User: The target is the YtkA-like domain-containing protein from the Rhizobium/Agrobacterium group: MNRTLSSGRAVLLLGLLAMNPVSAGAAAQDYEFTLLKSDIRQSRNAMVELRMTDRRSGAPVSDAIIFNTALDMAPDGMPDMGAAIEPVGSSEPGVYHFKADLSMAGGWRLRIGVMIQGEPEPVERDLILKVSP

The starting nanobody, numbered sequentially, is: DVQLVESGGGLVQAGGSLRLSCAASGFTISTQSMYWGRQAPGKGREWVSDIKPDGRVTYYASSVKGRFTISRDNAKNTLYLQMNNLKPEDTALYYCVKVDKHGFKFGLVWGQGTQVTVSS

Predicted structure:
Amino acid sequence: MNRTLSSGRAVLLLGLLAMNPVSAGAAAQDYEFTLLKSDIRQSRNAMVELRMTDRRSGAPVSDAIIFNTALDMAPDGMPDMGAAIEPVGSSEPGVYHFKADLSMAGGWRLRIGVMIQGEPEPVERDLILKVSP
Amino acid sequence: DVQLVESGGGLVQAGGSLRLSCAASGFTISTQSMYWGRQAPGKGREWVSDIKPDGRVTYYASSVKGRFTISRDNAKNTLYLQMNNLKPEDTALYYCVKVDKHGFKFGLVWGQGTQVTVSS
Repeated sequence: MNRTLSSGRAVLLLGLLAMNPVSAGAAAQDYEFTLLKSDIRQSRNAMVELRMTDRRSGAPVSDAIIFNTALDMAPDGMPDMGAAIEPVGSSEPGVYHFKADLSMAGGWRLRIGVMIQGEPEPVERDLILKVSP
Repeated sequence: DVQLVESGGGLVQAGGSLRLSCAASGFTISTQSMYWGRQAPGKGREWVSDIKPDGRVTYYASSVKGRFTISRDNAKNTLYLQMNNLKPEDTALYYCVKVDKHGFKFGLVWGQGTQVTVSS
């Protein structure tokens, strides 16, 4: 049976990956994610811009594949208040653009999952935005 | 159980073509982005291409752009990679990949891979 479990392997894969992934956290620590503007005026079509940098070399992280984005107001104690956000491209190496519905002012958490070239595991990051009237 | 089984690899002369397939089971690909990755001998893994549930492609590695085409057949639960004008540097183990969520974290599920060897 292939389950074999795979879940055992996958858990072992995953759990193996949890073991030696030990290294997984290390990969996440190797990258710096910086909002170009972390204080953004309220807008239904806000632009959010993110710089990704390899901390080890200082080089821009180009060719990242963004597989997950989510916004919520957890910083203001309202984690169930979400907003639309989607990646809309990259204007230069290491800089990624998102269009977001930031129509409610307050504190927002941007959650991002990316695949980075050379990394066997995803890199995930939470970033904080302030949305001003 | 989630499984990704790649096939279609082989030995091919430079300039030739191959079509890789990835049969998925244990989940339906129709709701998820799917990915091809590869690993050349002695090198790290490299992302080749993505494809969204609706068929949009947002990424091709620069070294393969214009030569490789990712596609999906949701009805057959199968992912494809058409590789044309192959070069020796395309020699690698090619993997079908999906993202999987475990609680609040994401991980990757990799297939076993299919070997592509391009001879000059």

Reply: All the structures and binding effects discussed here are predicted by computation rather than measured.

User: What happens on changing the binder's phenylalanine 106 to tyrosine, glycine 107 to arginine and leucine 108 to asparagine?

Reply: All three sit in CDR3, the third binding loop. Phe106 rests against target Phe67, Asn68 and Glu124, with a backbone hydrogen bond to Glu124. Gly107 grazes target Pro122, and Leu108 lies against Glu121 and Pro122. Predicted affinity falls sharply. The variant has no reliable placement on the target, so the cause is unclear, though the changes may disturb the loop's packing.

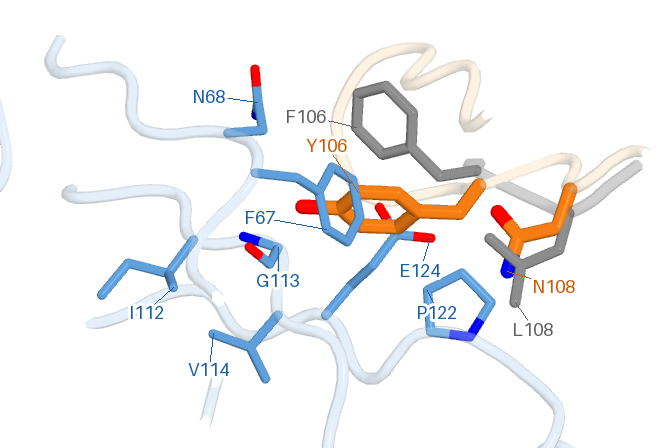
Binder phenylalanine 106 to tyrosine and leucine 108 to asparagine, with old side chains gray, new ones orange, and target residues including Phe67, Pro122 and Glu124 blue. Here and below, any dashes link polar atoms that lie close in one sampled model; the description keeps to bonds found in a majority of the models.

User: What about aspartate 50 to glycine, tyrosine 59 to valine and histidine 102 to asparagine?

Reply: In CDR2, Asp50 brushes target Ile65, while Tyr59 packs against target Asp63 and Ile65 and hydrogen-bonds to Gln117. His102, in CDR3, has no lasting contact. This variant is predicted to bind more weakly. Its contacts are uncertain, but valine lacks both tyrosine's reach and its hydroxyl, a plausible cost.

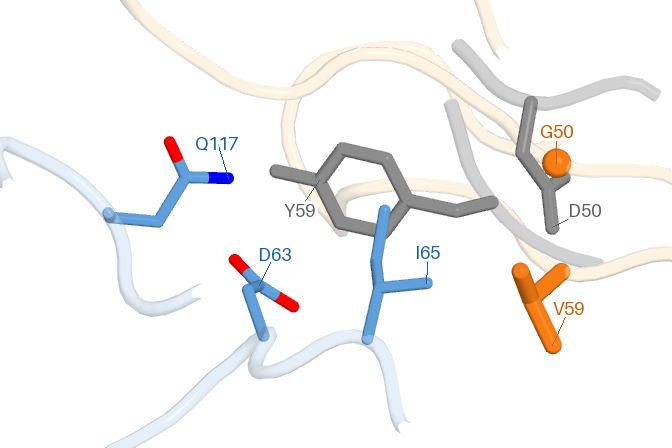
Tyrosine 59 to valine and aspartate 50 to glycine, near target Asp63, Ile65 and Gln117.

User: And tyrosine 35 to aspartate, aspartate 50 to lysine and leucine 108 to lysine?

Reply: Tyr35, in CDR1, leans on target Met115; Asp50 skims target Ile65, and Leu108 meets Glu121 and Pro122. The modelled interface deteriorates badly, leaving no dependable pose. New charges beside the target's nonpolar residues may be costly to strip of water.

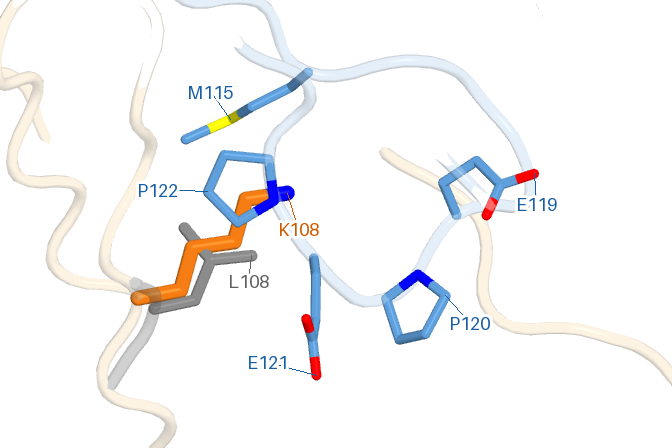
Leucine 108 to lysine, overlaid on the earlier pose beside target Met115, Glu121 and Pro122.

User: How do valine 99 to tryptophan, histidine 102 to leucine and lysine 105 to arginine fare?

Reply: Within CDR3, Val99 touches target Phe67, His102 has no steady partner, and Lys105 just reaches target Glu124. Predicted binding is far weaker. No clear pose emerges; tryptophan may be too bulky for the space beside Phe67.

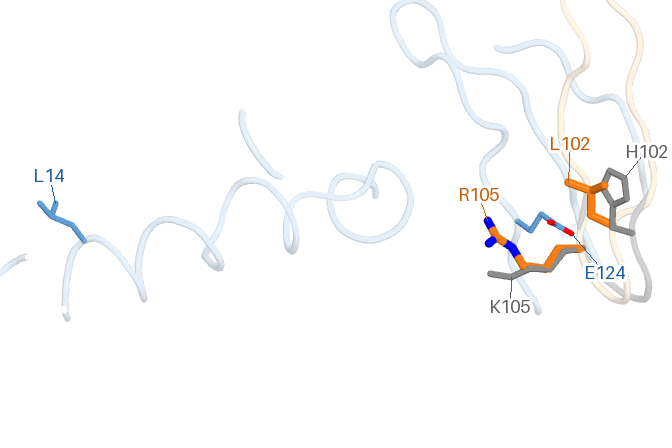
Lysine 105 to arginine and histidine 102 to leucine, with target Leu14 and Glu124.

User: What of lysine 52 to glycine, phenylalanine 104 to leucine and phenylalanine 106 to methionine?

Reply: Lys52 in CDR2 grazes target Ile66, Phe104 in CDR3 grazes target Glu124, and Phe106 covers target Phe67, Asn68 and Glu124. Predicted affinity falls steeply, and the new contacts are unresolved. Flexible methionine may be a poor substitute for the flat ring at 106.

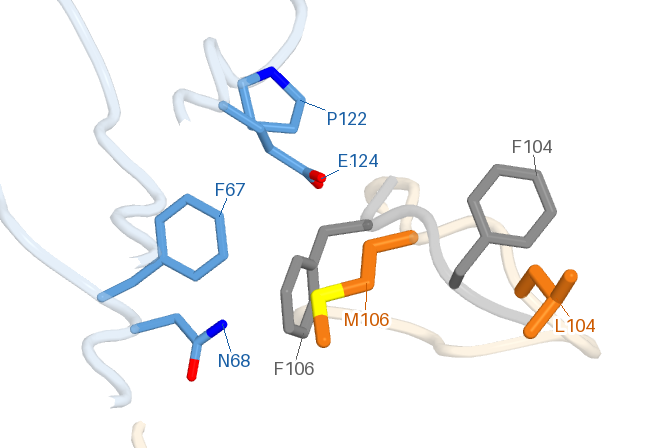
Phenylalanine 106 to methionine and phenylalanine 104 to leucine, near target Phe67, Asn68 and Glu124.

User: Suppose the changes are valine 99 to tryptophan, phenylalanine 106 to isoleucine and leucine 108 to valine?

Reply: Val99 and Phe106 share target Phe67, while Leu108 adjoins target Glu121 and Pro122. The variant is predicted to bind much more weakly and cannot be placed reliably. All three positions stay hydrophobic, which suggests that shape matters as well as greasiness.

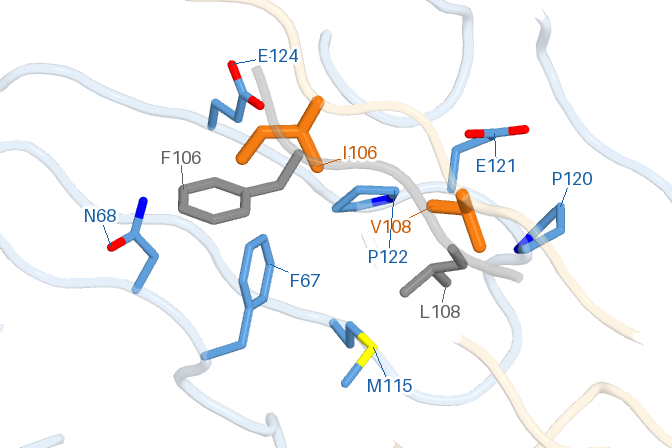
Phenylalanine 106 to isoleucine and leucine 108 to valine, beside target Phe67, Glu121 and Pro122.

User: What follows from lysine 105 to serine, glycine 107 to valine and leucine 108 to alanine?

Reply: Lys105 and Gly107 lightly touch target Glu124 and Pro122 respectively, and Leu108 sits against Glu121 and Pro122. The modelled interface deteriorates greatly, with no settled pose. Alanine may give up leucine's packing without offering a polar side chain in exchange.

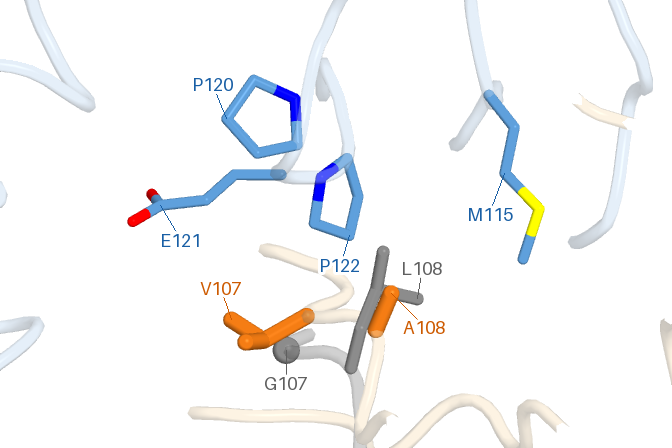
Leucine 108 to alanine and glycine 107 to valine, overlaid on the earlier pose near target Glu121 and Pro122.

User: And histidine 102 to valine, lysine 105 to histidine and leucine 108 to asparagine?

Reply: His102 lacks a steady contact, Lys105 brushes target Glu124, and Leu108 presses on target Glu121 and Pro122. There is a large fall in predicted affinity. Without a trustworthy pose, the contacts cannot say which change is responsible.

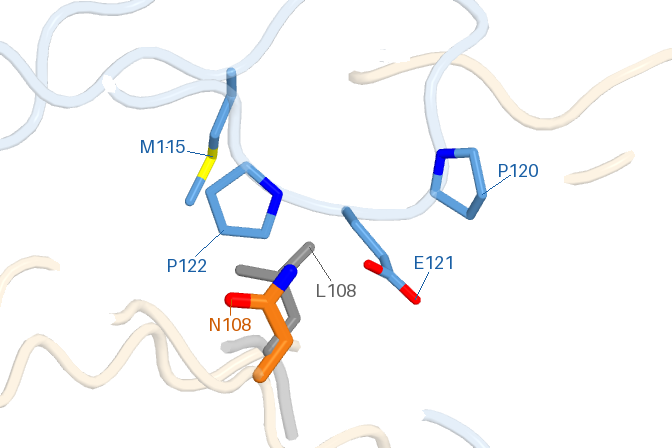
Leucine 108 to asparagine, superimposed on the earlier pose by target Pro120, Glu121 and Pro122.

User: How about tyrosine 35 to arginine, glycine 107 to isoleucine and leucine 108 to arginine?

Reply: Tyr35 contacts target Met115, Gly107 skims target Pro122, and Leu108 meets Glu121 and Pro122. Predicted binding weakens severely, and the placement is uncertain. Nearby target glutamates evidently do not guarantee a benefit from positive charge; the larger side chains may crowd the site.

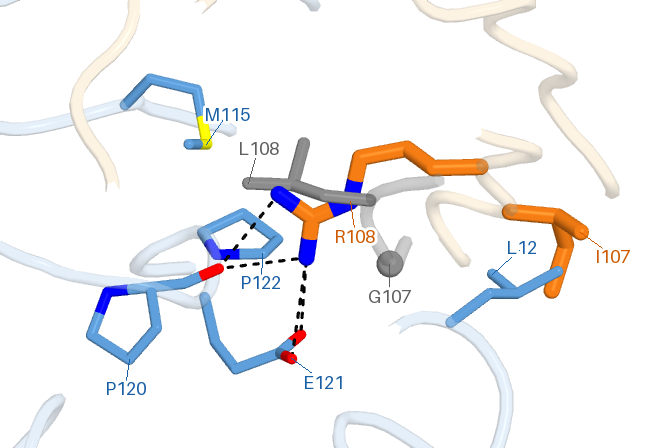
Leucine 108 to arginine and glycine 107 to isoleucine, with target Met115, Glu121 and Pro122.

User: What do tyrosine 35 to methionine, lysine 105 to asparagine and leucine 108 to tryptophan do?

Reply: Tyr35 rests on target Met115, Lys105 grazes target Glu124, and Leu108 borders Glu121 and Pro122. The modelled interface is far poorer. No convincing arrangement appears, possibly because tryptophan overfills the space at 108.

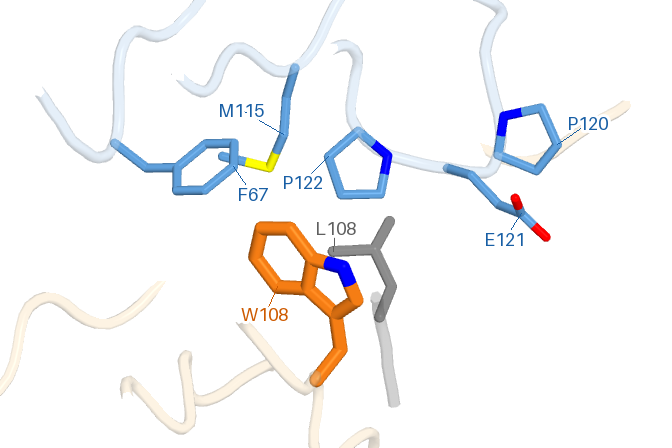
Leucine 108 to tryptophan, among target Phe67, Met115 and Pro122.

User: What about lysine 105 to histidine with glycine 107 to arginine?

Reply: Lys105 makes only glancing contact with target Glu124, as Gly107 does with target Pro122. Predicted affinity rises, and this becomes the working design. His105 hydrogen-bonds to Glu124, Arg107 has no steady contact, and a backbone hydrogen bond between binder Arg45 and target Gly118 disappears. The histidine's bond is a plausible source of the gain, though neither change is tested alone. Each also appears in an earlier losing variant, so a poor combination need not condemn its parts.

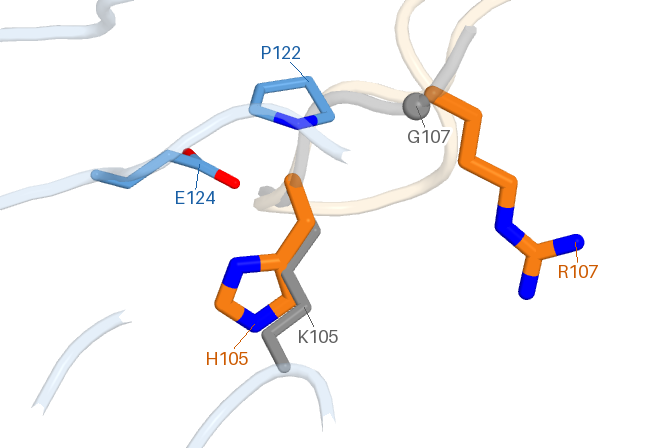
Lysine 105 to histidine and glycine 107 to arginine, beside target Pro122 and Glu124.

User: And tyrosine 59 to asparagine with phenylalanine 106 to leucine?

Reply: Tyr59 engages target Asp63, Ile65 and Gln117, and Phe106 engages target Phe67, Asn68 and Glu124. Against the working design, predicted binding is much weaker. The pose is unresolved, but removing two aromatic rings probably thins the packing at two separate patches.

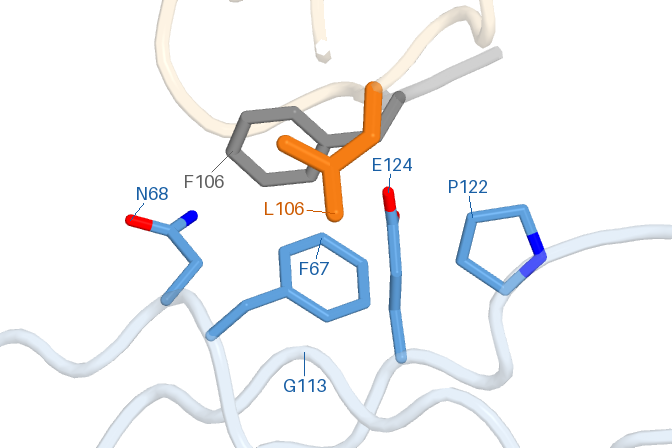
Phenylalanine 106 to leucine, near target Phe67, Asn68 and Glu124.

User: What comes of aspartate 50 to leucine, lysine 52 to isoleucine and phenylalanine 106 to tyrosine?

Reply: Asp50 and Lys52 brush target Ile65 and Ile66 respectively, while Phe106 lies across target Phe67, Asn68 and Glu124. The modelled interface deteriorates heavily and has no reliable geometry. Tyrosine's added hydroxyl may fit poorly, although the CDR2 changes could equally be responsible.

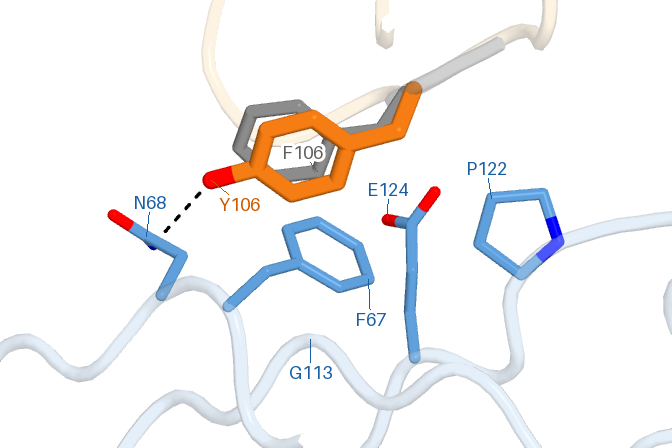
Phenylalanine 106 to tyrosine, with target Phe67, Asn68 and Glu124.

User: How about tyrosine 35 to valine, aspartate 50 to glycine and phenylalanine 104 to glycine?

Reply: Tyr35 leans on target Met115, while Asp50 and Phe104 skim target Ile65 and Glu124. Predicted affinity is essentially unchanged, so the working design stays. Val35 still meets Met115, and the glycines keep the faint contacts. The pose shifts: binder Tyr59 loses its packing with target Asp63 and its bond to Gln117 but hydrogen-bonds to the Ile66 backbone, and binder Ser62 gains hydrogen bonds to Asp63. These gains and losses may cancel.

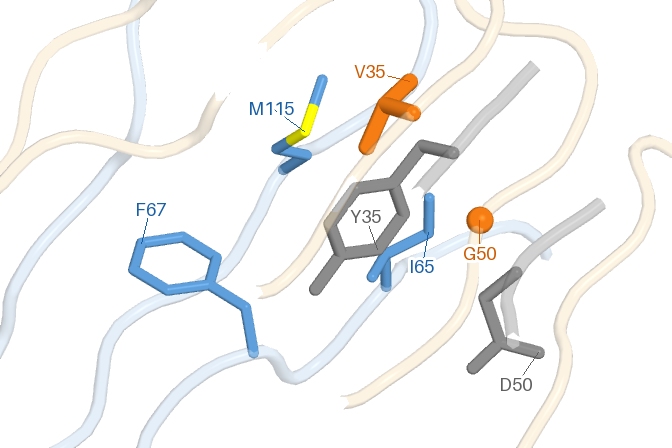
Tyrosine 35 to valine and aspartate 50 to glycine, near target Ile65, Phe67 and Met115.

User: What happens with valine 99 to leucine, histidine 102 to aspartate and phenylalanine 104 to glycine?

Reply: Val99 touches target Phe67, His102 has no regular partner, and Phe104 hardly reaches target Glu124. This variant is predicted to bind more tightly and becomes the working design. Leu99 spans target Phe67 and Met115, and binder Arg45 regains its backbone bond to target Gly118. Asp102 and Gly104 add no contacts. Leucine may fill a hydrophobic space too small for tryptophan, though its contribution is not isolated.

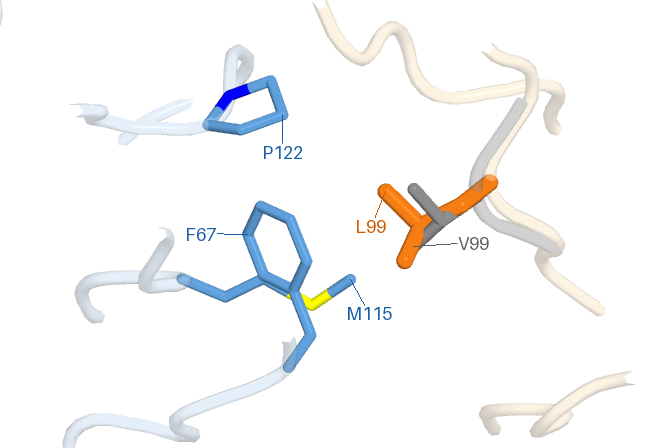
Valine 99 to leucine, beside target Phe67, Met115 and Pro122.

User: And isoleucine 29 to phenylalanine with leucine 108 to asparagine?

Reply: Ile29, in CDR1, has no steady target contact; Leu108 lies against target Glu121 and Pro122. Predicted affinity drops a long way, with no clear pose. Lost leucine packing or a reshaped CDR1 could contribute, but the contacts cannot distinguish them.

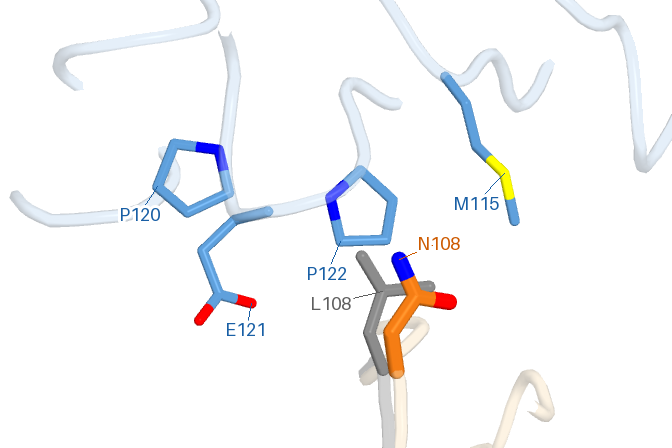
Leucine 108 to asparagine, overlaid on the earlier pose near target Met115, Glu121 and Pro122.

User: What of threonine 31 to serine, serine 33 to asparagine and leucine 108 to asparagine?

Reply: Neither CDR1 residue, Thr31 or Ser33, consistently touches the target, whereas Leu108 meets target Glu121 and Pro122. The modelled interface deteriorates sharply. The binder's placement is too uncertain to show why.

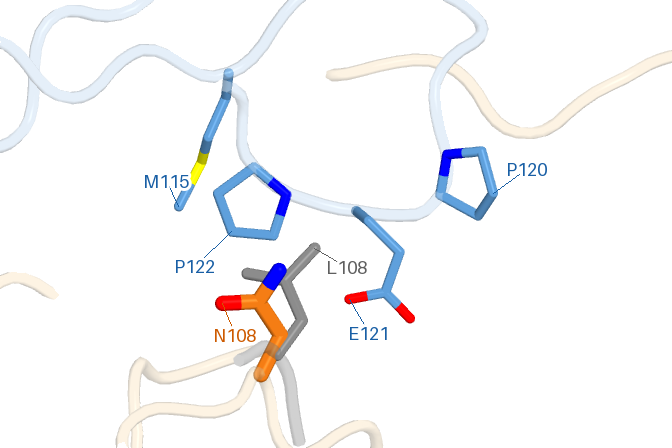
Leucine 108 to asparagine, laid over the earlier pose beside target Pro120, Glu121 and Pro122.

User: How do glutamine 32 to tyrosine, valine 57 to proline and leucine 108 to asparagine fare?

Reply: Gln32 in CDR1 and Val57 in CDR2 have no lasting contacts, and Leu108 rests on target Glu121 and Pro122. The modelled interface improves, and all three changes enter the working design. Asn108 packs against target Met115 and Pro122, hydrogen-bonds to the Pro120 backbone, and bonds through its own backbone to Glu121. Binder Tyr35 now reaches target Ile65, while binder Trp47 gains packing with target Pro120 and a hydrogen bond to the Glu119 backbone.

A small amide seems suited to this target loop's exposed backbone, yet every other variant with Asn108 fares far worse. Tyr32 and Pro57 make no steady target contact and might help by shaping the binder's loops, but the contacts leave the difference unexplained.

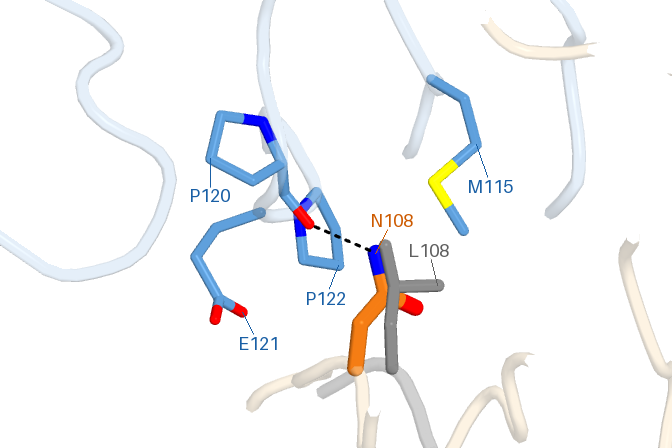
Leucine 108 to asparagine, with target Met115, Pro120, Glu121 and Pro122.

User: Which design is best overall?

Reply: It is the current working design: DVQLVESGGGLVQAGGSLRLSCAASGFTISTYSMYWGRQAPGKGREWVSDIKPDGRPTYYASSVKGRFTISRDNAKNTLYLQMNNLKPEDTALYYCVKLDKDGGHFRNVWGQGTQVTVSS

It carries Tyr32, Pro57, Leu99, Asp102, Gly104, His105, Arg107 and Asn108. It is predicted to bind far more tightly than the start, with moderate confidence in the modelled interface.

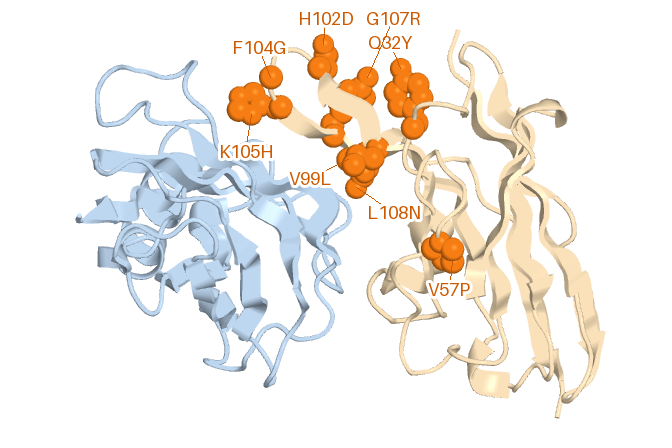
The whole final complex, with the target pale blue, the binder pale orange and side chains differing from the start as orange spheres.

User: What does this target want from a binder?

Reply: The predictions favor hydrophobic cover for target Ile65, Phe67 and Met115, supplied by binder Tyr35, Trp47, Tyr59, Leu99 and Phe106. They favor keeping Tyr59 and Phe106, since every variant replacing either loses ground, though always alongside other changes. Position 99 suits a medium aliphatic side chain, and 35 tolerates valine in one combination.

Around that core, they favor hydrogen bonds: binder Tyr59 to target Gln117, binder His105 to target Glu124, and the framework's Arg45, Trp47 and Trp110 to the target's loop backbone from Ile116 to Pro120. Binder Asn108 joins that network only in the variant with Tyr32 and Pro57; otherwise leucine is the safer choice. The predictions disfavor combinations that put a charge at 35 or 108, or tryptophan at 99 or 108.